# Fitting an antibody Fv to Francisella glutaredoxin

A phenylalanine set between the two cysteines of a Cys-Pro-Phe-Cys motif is the landmark of this site on Francisella glutaredoxin. Around it lie a short loop and helical surfaces carrying methionines, another phenylalanine and several charged side chains. The binder was an antibody Fv, and every structure and binding outcome described here was computed, with nothing measured at the bench.

Target sequence: MKIEIFTRDGCPFCDMAVDMFKQNGIEFKETVLNDPIKRQEFYDQMNQDKRIQSNVRTVPQIFIDDEHIGGFSDLSKRSNEFFK

Starting Fv: VH: DVQLQESGPSLVKPSQTLSLTCSVTGDSITSDSRSWIRKFPGNRLEYMGYVSKRGLTNYNPSLKSRISITRDTSKNQYYLDLNSVTTEDTATYYCANEDSGYWGQGTLVTVSA VL: DIVLTQSPATLSVTPGNSVSLSCRASQSLLIGLHWYQQKSHESPRLLIKYAKFLMSGIPSRFSGSGSGTDFTLSINSVETEDFGMYFCQQLVQSTKTFGGGTKLEIK

The predicted pose of the binder on its target:
């Protein structure tokens, strides 16, 4: 299972998502988007293909095996699929 | 084994600065966020703030004008400074990485004339 | 700010019986709530992360449930070592507020 998460410092939901992966021994790649300009470029890139991805305006954004899961709320709803 | 230990004065006079040190062994202080938490008489816990692994601080707004959390990575220590204390700051002070379940033993600091 | 209300303030129980402790949040936490135990003269001990995930080394008689605003810590068949204070903590706001605690005492 391959996980990529996009975060920023000072984001409690980002911290919770990262901690849940660590607690479960799950490997992940974190990309920290502290620069607001780079963060907006990330959102714009994600939103270019509306057929695959929903409107992205927040962090964290989580991918599992190249599937876009969404943010922490989306991860939480599916927690039984990924966490014990 | 990971251990955290608070050190500093047990008695501080009103209007002075309360300064505490957390010494960490068995782990690098830059591997995770590092917190200060206090317990008042009467069993009320207050989260005071943290320094992130990247050095970003975040403080409880009720303390923001008085609190400073800093670290020295070469000594593997982090610090609490609380300015302008009053008797209401009398509490047991803990350093912690609470998300990992690691806490110091706590140190009682009494603020008294 | 998020307010956490723990009830009851004190819960008296005979060892062997089961109990439930409540934590209610003033706004949704999703699953962003931890539970702690603190015995006299000890540091807080993390029991449960994210509403329901039991920490390693914590007895299976402890469990957590709930999401949103209503959370429950359950202790099945209370043992004498379980008496002490129990606190919930919210992780959603940077204030990371603790509840006022529930004292679990022997009856």
């Amino acid at each position: 299972m391959k996980i990529e998460i996009f975060t920023r410092d000072g984001c409690p939901f980002c911290d919770m998502a990262v901690d849940m992966f660590k607690q479960n021994g799950i490997e992940f790649k974190e990309t920290v988007l502290n620069d607001p300009i780079k963060r907006q470029e990330f959102y714009d890139q994600m939103n270019q293909d509306k057929r695959i991805q929903s409107n992205v305006r927040t962090v964290p954004q989580i991918f599992i095996d190249d599937e876009h899961i969404g943010g922490f709320s989306d991860l939480s709803k599916r927690s039984n699929e990924f966490f014990k | 084994d990971v251990q955290l230990q608070e050190s500093g004065p047990s008695l501080v006079k009103p209007s002075q600065t309360l300064s505490l040190t957390c010494s960490v062994t068995g782990d690098s202080i830059t591997s995770d966020s590092r917190s200060w938490i206090r317990k008042f008489p009467g069993n009320r816990l207050e989260y005071m703030g943290y320094v992130s692994k990247r050095g970003l601080t975040n403080y409880n707004p009720s303390l923001k004008s008085r609190i400073s959390i800093t670290r020295d990575t070469s000594k593997n220590q982090y610090y609490l400074d609380l300015n302008s204390v009053t008797t209401e700051d009398t509490a047991t002070y803990y350093c912690a990485n609470e998300d990992s379940g690691y806490w110091g033993q706590g140190t009682l600091v009494t603020v008294s004339a | 700010d998020i307010v956490l209300t723990q009830s009851p303030a004190t819960l008296s129980v005979t060892p062997g019986n089961s109990v439930s402790l409540s934590c209610r949040a003033s706004q949704s936490l999703l699953i962003g709530l931890h539970w702690y135990q603190q015995k006299s003269h000890e540091s807080p001990r993390l029991l449960i992360k994210y509403a329901k995930f039991l920490m390693s080394g914590i007895p299976s008689r402890f469990s957590g449930s709930g999401s949103g605003t209503d959370f429950t810590l359950s202790i099945n068949s209370v043992e004498t070592e379980d008496f002490g204070m129990y606190f919930c903590q919210q992780l959603v706001q940077s204030t990371k507020t603790f509840g006022g605690g529930t004292k679990l005492e022997i009856k």

Binder residues are marked HC for the heavy chain or LC for the light chain, and unmarked residues belong to the target. Numbering runs sequentially along each chain, without an antibody numbering scheme.

In the starting model, the light chain covered the target's Phe13, Met16, Met20 and Phe72, while the heavy chain's CDR-H2 reached the loop at Asp9. Each round was built on the current lead, meaning the best design up to that point, and was compared with it.

## The charged rim and the hydrophobic patch

The first round tried HC Asp99→Gly in CDR-H3. With this change included, the binder was predicted to outbind the starting design by a wide margin. HC Asp99 had sat close to the target's Asp19, putting two negative charges together, whereas the glycine made no steady contact. Elsewhere, LC Leu30 picked up packing on Phe13 and LC Lys49 gained a hydrogen bond to Gln23. Relief of charge repulsion was the likely reason for the gain, especially as Asp19 already had partners in LC Lys49 and LC Tyr50. This variant became the current lead.

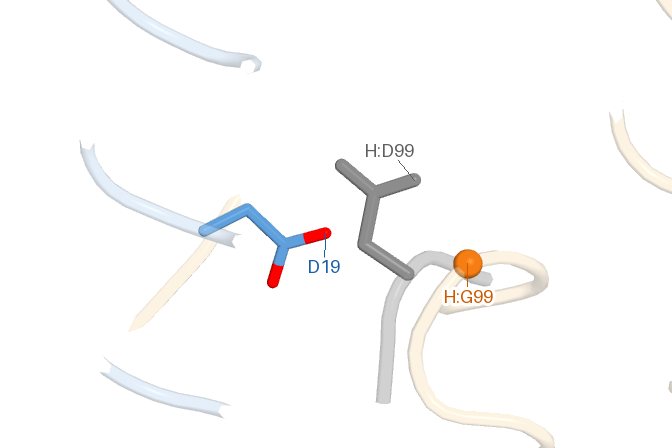
HC Asp99→Gly beside the target's Asp19, with the old side chain in gray, the new one in orange and target residues in blue. The close-ups each come from a single predicted structure, whose polar contacts are dashed; some don't hold up in repeat predictions, and the text doesn't count them.

Modeled next was LC Leu30→Ser in CDR-L1, which appeared to impair binding. The leucine had rested against the target's Phe13, Phe72 and Ser73. The serine only grazed Phe72, Ser73 and Ser76, and LC Phe53 also lost its packing on Phe83. A short polar side chain probably could not reach far enough to cover this partly aromatic surface, and the leucine stayed.

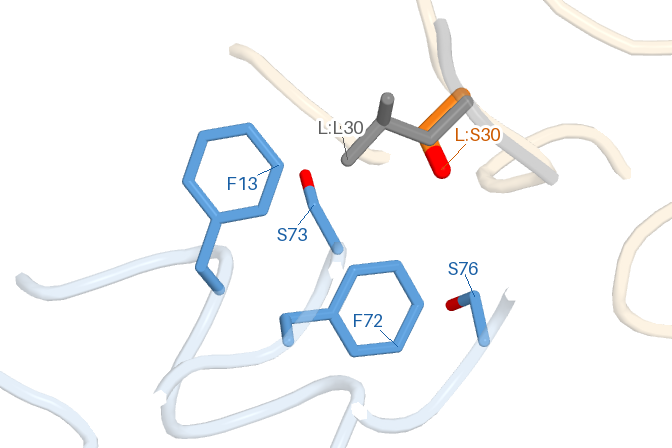
LC Leu30→Ser with the target's Phe13, Phe72, Ser73 and Ser76.

The following round paired HC Lys53→Asn with LC Leu29→Ala. By the model's reckoning, this variant was a weaker binder than the current lead. HC Lys53, in CDR-H2, had been near the target's like-charged Lys22, and the asparagine had no lasting contact. LC position 29 had none before or after. HC Arg54 even gained a salt bridge to Glu30 and packing on Val32, and LC Val92 reached Met16. These contacts did not explain the decline, which could not be assigned to either change alone. Both were dropped.

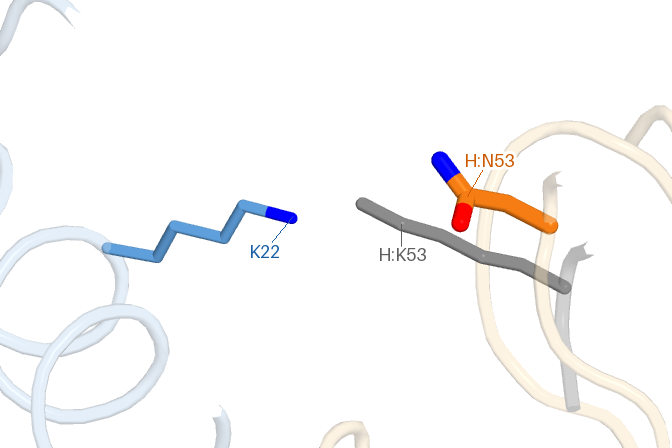
HC Lys53→Asn near the target's Lys22.

## CDR-L3 along Pro12 and Met16

The LC Leu91→Val variant was then built from the current lead, and it was predicted to be much the weaker binder. Both leucine and valine packed on the target's Met16, and neighboring LC Val92 gained a contact there too. Valine is shorter and branches next to the backbone, so it may have fitted the methionine less well, but the contacts alone did not account for so large a loss. The leucine was kept.

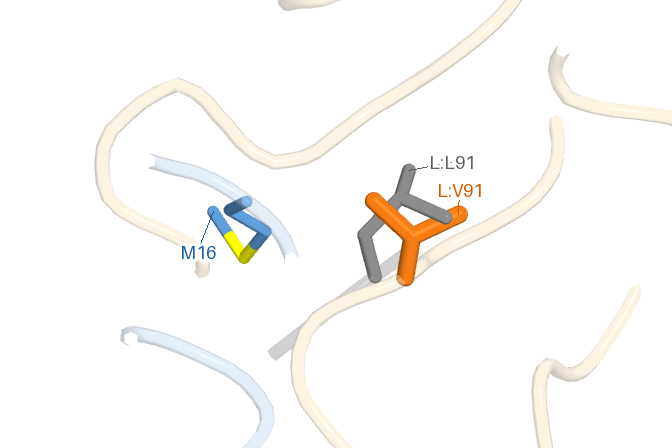
LC Leu91→Val against the target's Met16.

Further along the loop came LC Ser94→Glu, and predicted binding was enhanced. The serine had just brushed the target's Pro12, while the glutamate packed on both Gly10 and Pro12. HC Arg54 gained packing on Val32, and LC Leu30 lost its contact with Phe13. The glutamate formed no salt bridge with the target, so the benefit plausibly came from a longer side chain lying across the turn into the helix. This variant took over as the current lead.

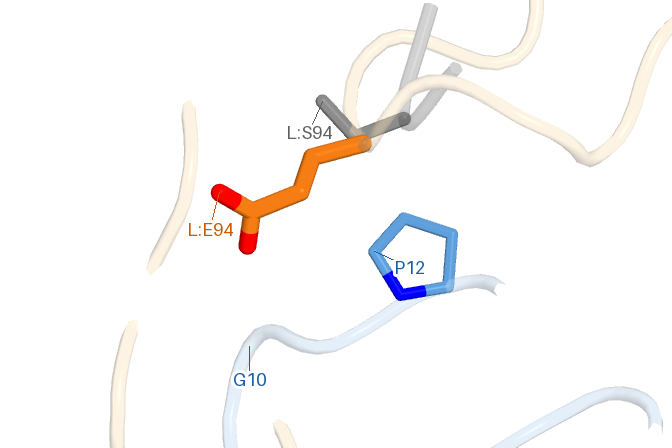
LC Ser94→Glu with the target's Gly10 and Pro12.

In the LC Leu91→Phe variant, the modeled interaction with the target was greatly weakened. The ring still packed on Met16, as the leucine had, but LC Lys49 lost its hydrogen bond to Gln23. Aromatic rings often pair well with methionine, yet this one may have been too bulky or rigid for the space. It was not carried forward.

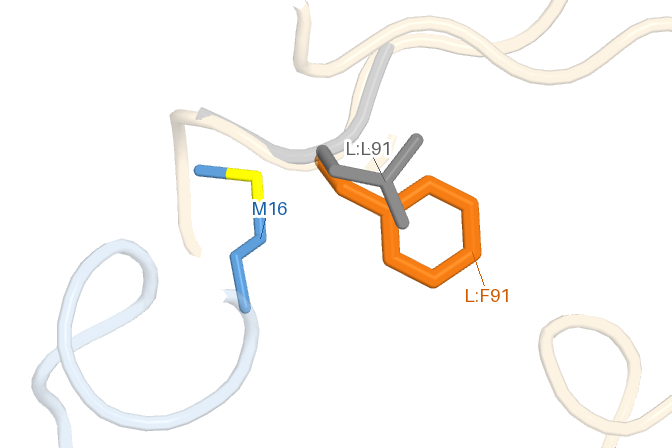
LC Leu91→Phe against the target's Met16.

With LC Leu91→Ala in place, the binder was expected to underperform the current lead. Alanine kept a contact with Met16 and LC Val92 added one, while the hydrogen bond from LC Lys49 to Gln23 was again lost. The penalty was milder than with valine or phenylalanine, so size alone did not order the results. One reading is that leucine matched the space, alanine left a gap, and the other two imposed awkward shapes. LC Leu91 remained.

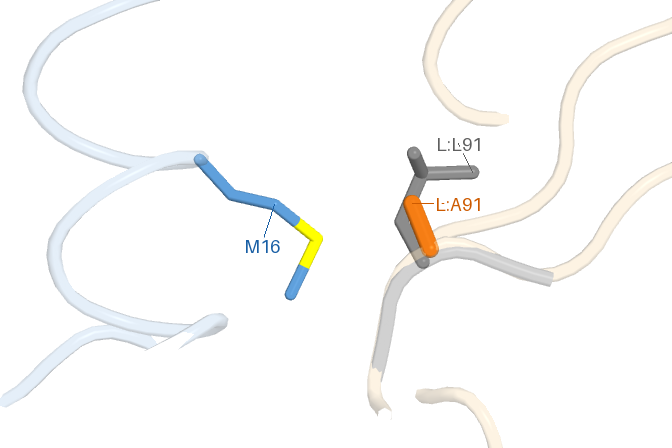
LC Leu91→Ala against the target's Met16.

## The heavy-chain loops and CDR-L1

Back in CDR-H3, the change modeled was HC Gly99→Thr, and it appeared to leave binding essentially unaffected. Glycine and threonine each made only glancing contact with the target's Asp19. That suggested the earlier gain had come from removing the negative charge, with no special need for glycine's flexibility. The current lead kept its glycine.

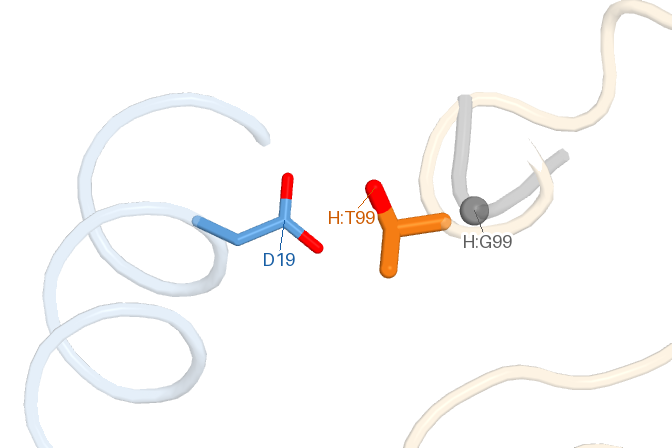
HC Gly99→Thr beside the target's Asp19.

The next round combined HC Lys53→His and HC Leu56→Tyr in CDR-H2. The model rated this variant a stronger binder than the current lead. The histidine made no steady contact, and it removed the lysine's positive charge from the vicinity of the target's Lys22. The tyrosine packed on Asp9 and Gly10, where the leucine had covered only Asp9, although HC Arg54 gave up some packing on Asp9. Less repulsion and broader coverage of the loop could each have helped, and this round did not separate them. Both changes went into the new current lead.

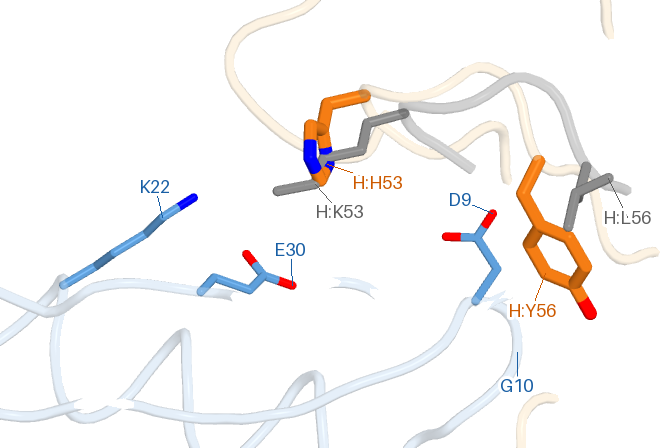
HC Leu56→Tyr and HC Lys53→His with the target's Asp9, Gly10, Lys22 and Glu30.

A variant carrying HC Gly99→Leu and LC Leu30→Gln was built from that design, and it was predicted to be neither stronger nor weaker. HC Leu99 packed on the target's Asp19, which the glycine had hardly reached, and HC Ser31 gained a backbone hydrogen bond with Lys22. LC Gln30 packed on Phe72 and Ser73 just as the leucine had. Both positions seemed tolerant of these uncharged side chains, though a gain at one could have masked a loss at the other. Neither change was adopted.

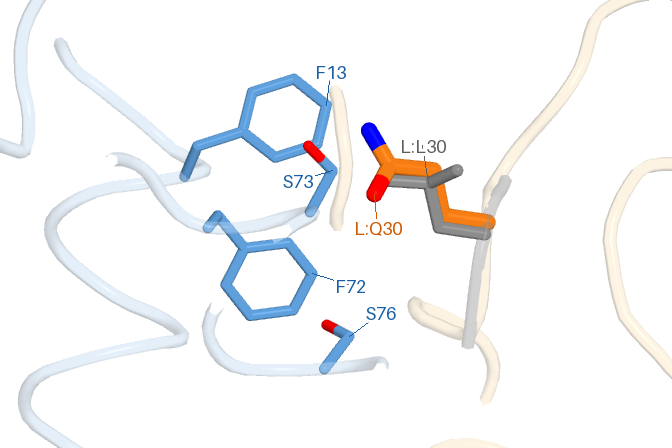
LC Leu30→Gln with the target's Phe13, Phe72, Ser73 and Ser76.

Then came HC Tyr56→Asn, and computed binding was diminished. The tyrosine's packing on Asp9 and Gly10 shrank to a faint touch on Asp9. New contacts from LC Leu30 to Phe13 and from LC Phe53 to Met20 did not make up for it. Glycine leaves the target's backbone exposed, and a flat ring probably covered it better than a small amide could. The tyrosine stayed, although this comparison did not establish how much it had added over the original leucine.

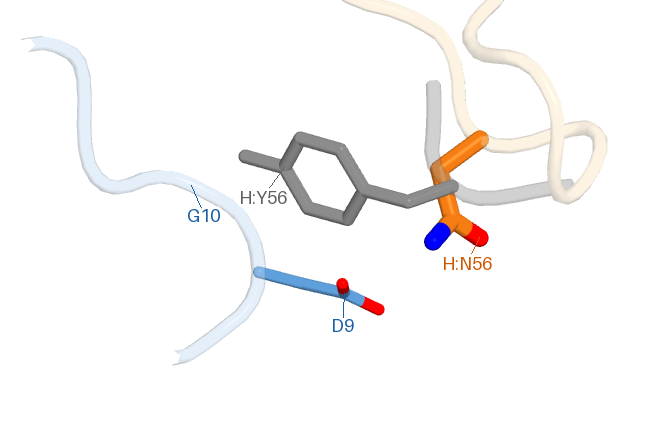
HC Tyr56→Asn with the target's Asp9 and Gly10.

## The light chain against the helices

When HC Tyr56→Asn was combined with LC Tyr50→Trp, the predicted interaction was severely weakened. The model could not place this variant on the target with confidence, so no new contacts could be read. In the current lead, LC Tyr50 of CDR-L2 packed on Met16, Asp19 and Met20 and hydrogen-bonded to Asp19. Tryptophan is larger and lacks the hydroxyl, so it could have disturbed both roles. Since HC Tyr56→Asn alone had cost less, the tryptophan probably added to the damage, though it was never tried by itself. Both tyrosines were retained.

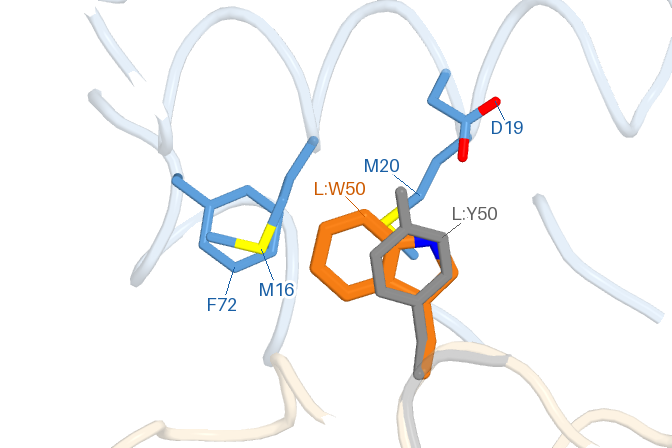
LC Tyr50→Trp, with the variant laid onto the earlier design's pose, beside the target's Met16, Asp19, Met20 and Phe72.

With LC Leu30→Met, the binder was predicted to track the current lead closely. The methionine kept the leucine's packing on Phe72 and Ser73 and also reached Phe13, without a clear benefit. Taken with the serine and glutamine results, this suggested that the position needed enough length to lie on the patch and was fairly relaxed about shape. The leucine was left in place.

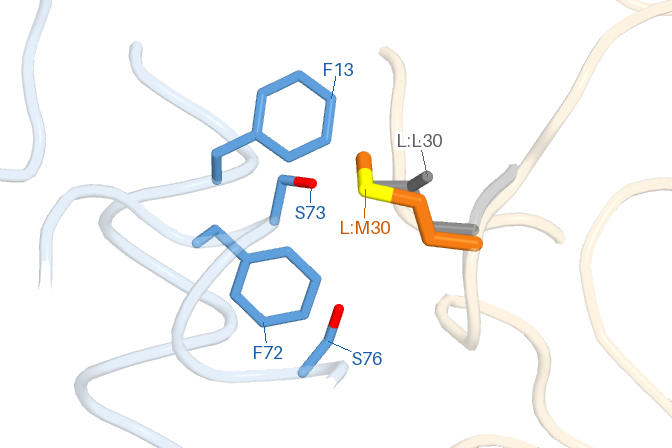
LC Leu30→Met with the target's Phe13, Phe72, Ser73 and Ser76.

Another round modeled LC Gly32→Phe together with LC Glu94→Trp, and the pair appeared to impair binding badly. LC Gly32 had only skimmed Met16, whereas the phenylalanine packed on Met20, Ser76 and Ser79. LC Trp94 sat on Pro12 and Met16 in place of the glutamate's Gly10 and Pro12.

The whole pose shifted. Hydrogen bonds appeared from HC Ser33 to Asp19 and from HC Tyr50 to Asp15, along with a backbone hydrogen bond between HC Ser31 and Lys22. Meanwhile HC Arg54 lost its salt bridge to Glu30, and LC Leu30 came off Phe72 and Ser73. The added bulk likely pushed the Fv out of its seat, but neither ring could be singled out, and both were discarded.

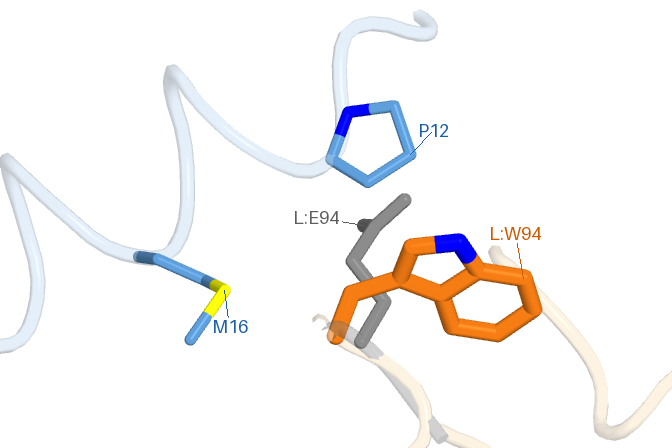
LC Glu94→Trp, with the old binder laid onto the new pose, beside the target's Pro12 and Met16.

By the model's estimate, the LC Val92→Phe variant was a weaker binder than the current lead. Valine and phenylalanine both packed on the target's Phe13, so the larger side chain found no new partner. The contacts gave no clear cause, though the ring may have crowded a spot that suited a compact residue. The valine was kept.

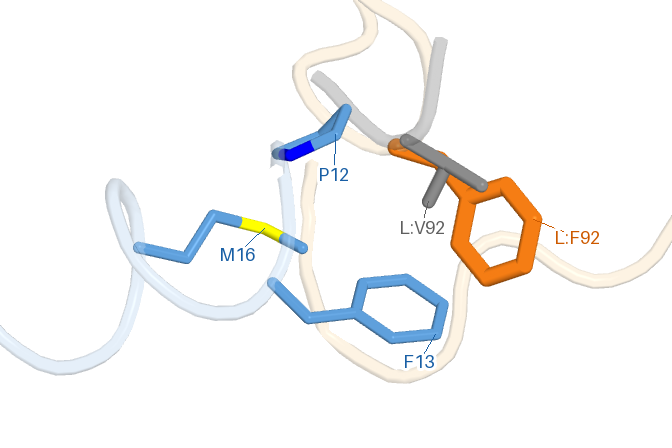
LC Val92→Phe with the target's Pro12, Phe13 and Met16.

## The interface as a whole

The best design overall carried HC Lys53→His, HC Leu56→Tyr, HC Asp99→Gly and LC Ser94→Glu. It was predicted to bind far better than the starting Fv, and its interface was modeled with confidence.

Final Fv: VH: DVQLQESGPSLVKPSQTLSLTCSVTGDSITSDSRSWIRKFPGNRLEYMGYVSHRGYTNYNPSLKSRISITRDTSKNQYYLDLNSVTTEDTATYYCANEGSGYWGQGTLVTVSA VL: DIVLTQSPATLSVTPGNSVSLSCRASQSLLIGLHWYQQKSHESPRLLIKYAKFLMSGIPSRFSGSGSGTDFTLSINSVETEDFGMYFCQQLVQETKTFGGGTKLEIK

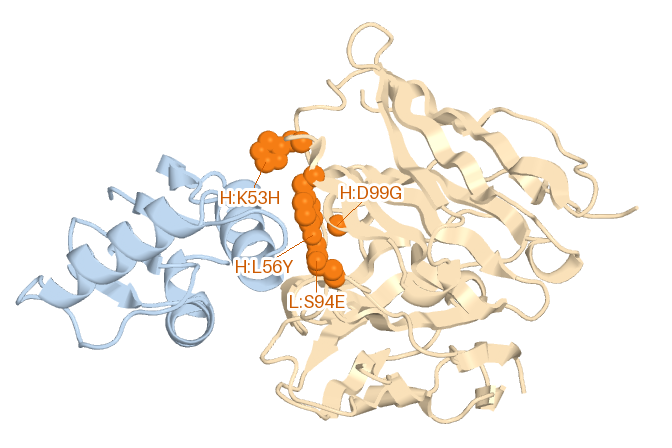
The whole final complex, with the target in pale blue, the binder in pale orange and the side chains that differ from the start as orange spheres.

On the hydrophobic face, the predictions favored well-fitted side chains of moderate size. The target's Met16 was best served by leucine at LC 91, and Phe13 by valine over phenylalanine at LC 92. The Phe72 and Ser73 patch wanted reach from LC 30, where leucine or methionine served, and probably glutamine too. LC Ile31 on Met20, Phe72 and Ser76, LC Phe53 on Phe83, and the hydrogen bond from LC Lys52 to Asn80 completed this face, though none of these was varied.

Around Asp19, the favored arrangement was a salt bridge from LC Lys49, packing and a hydrogen bond from LC Tyr50, and an uncharged residue at HC 99. At the loop, the predictions favored tyrosine at HC 56 over Asp9 and Gly10, and glutamate at LC 94 over Gly10 and Pro12. Beside them, HC Arg54 formed salt bridges to Asp9 and Glu30. Histidine at HC 53 kept a lysine away from Lys22, but its own contribution was unresolved.

The predictions argued against a negative charge beside Asp19, short polar residues at LC 30 or HC 56, and replacing LC Leu91. They also argued against adding large rings to the light chain's contact surface, since every variant that did so was predicted to bind less well.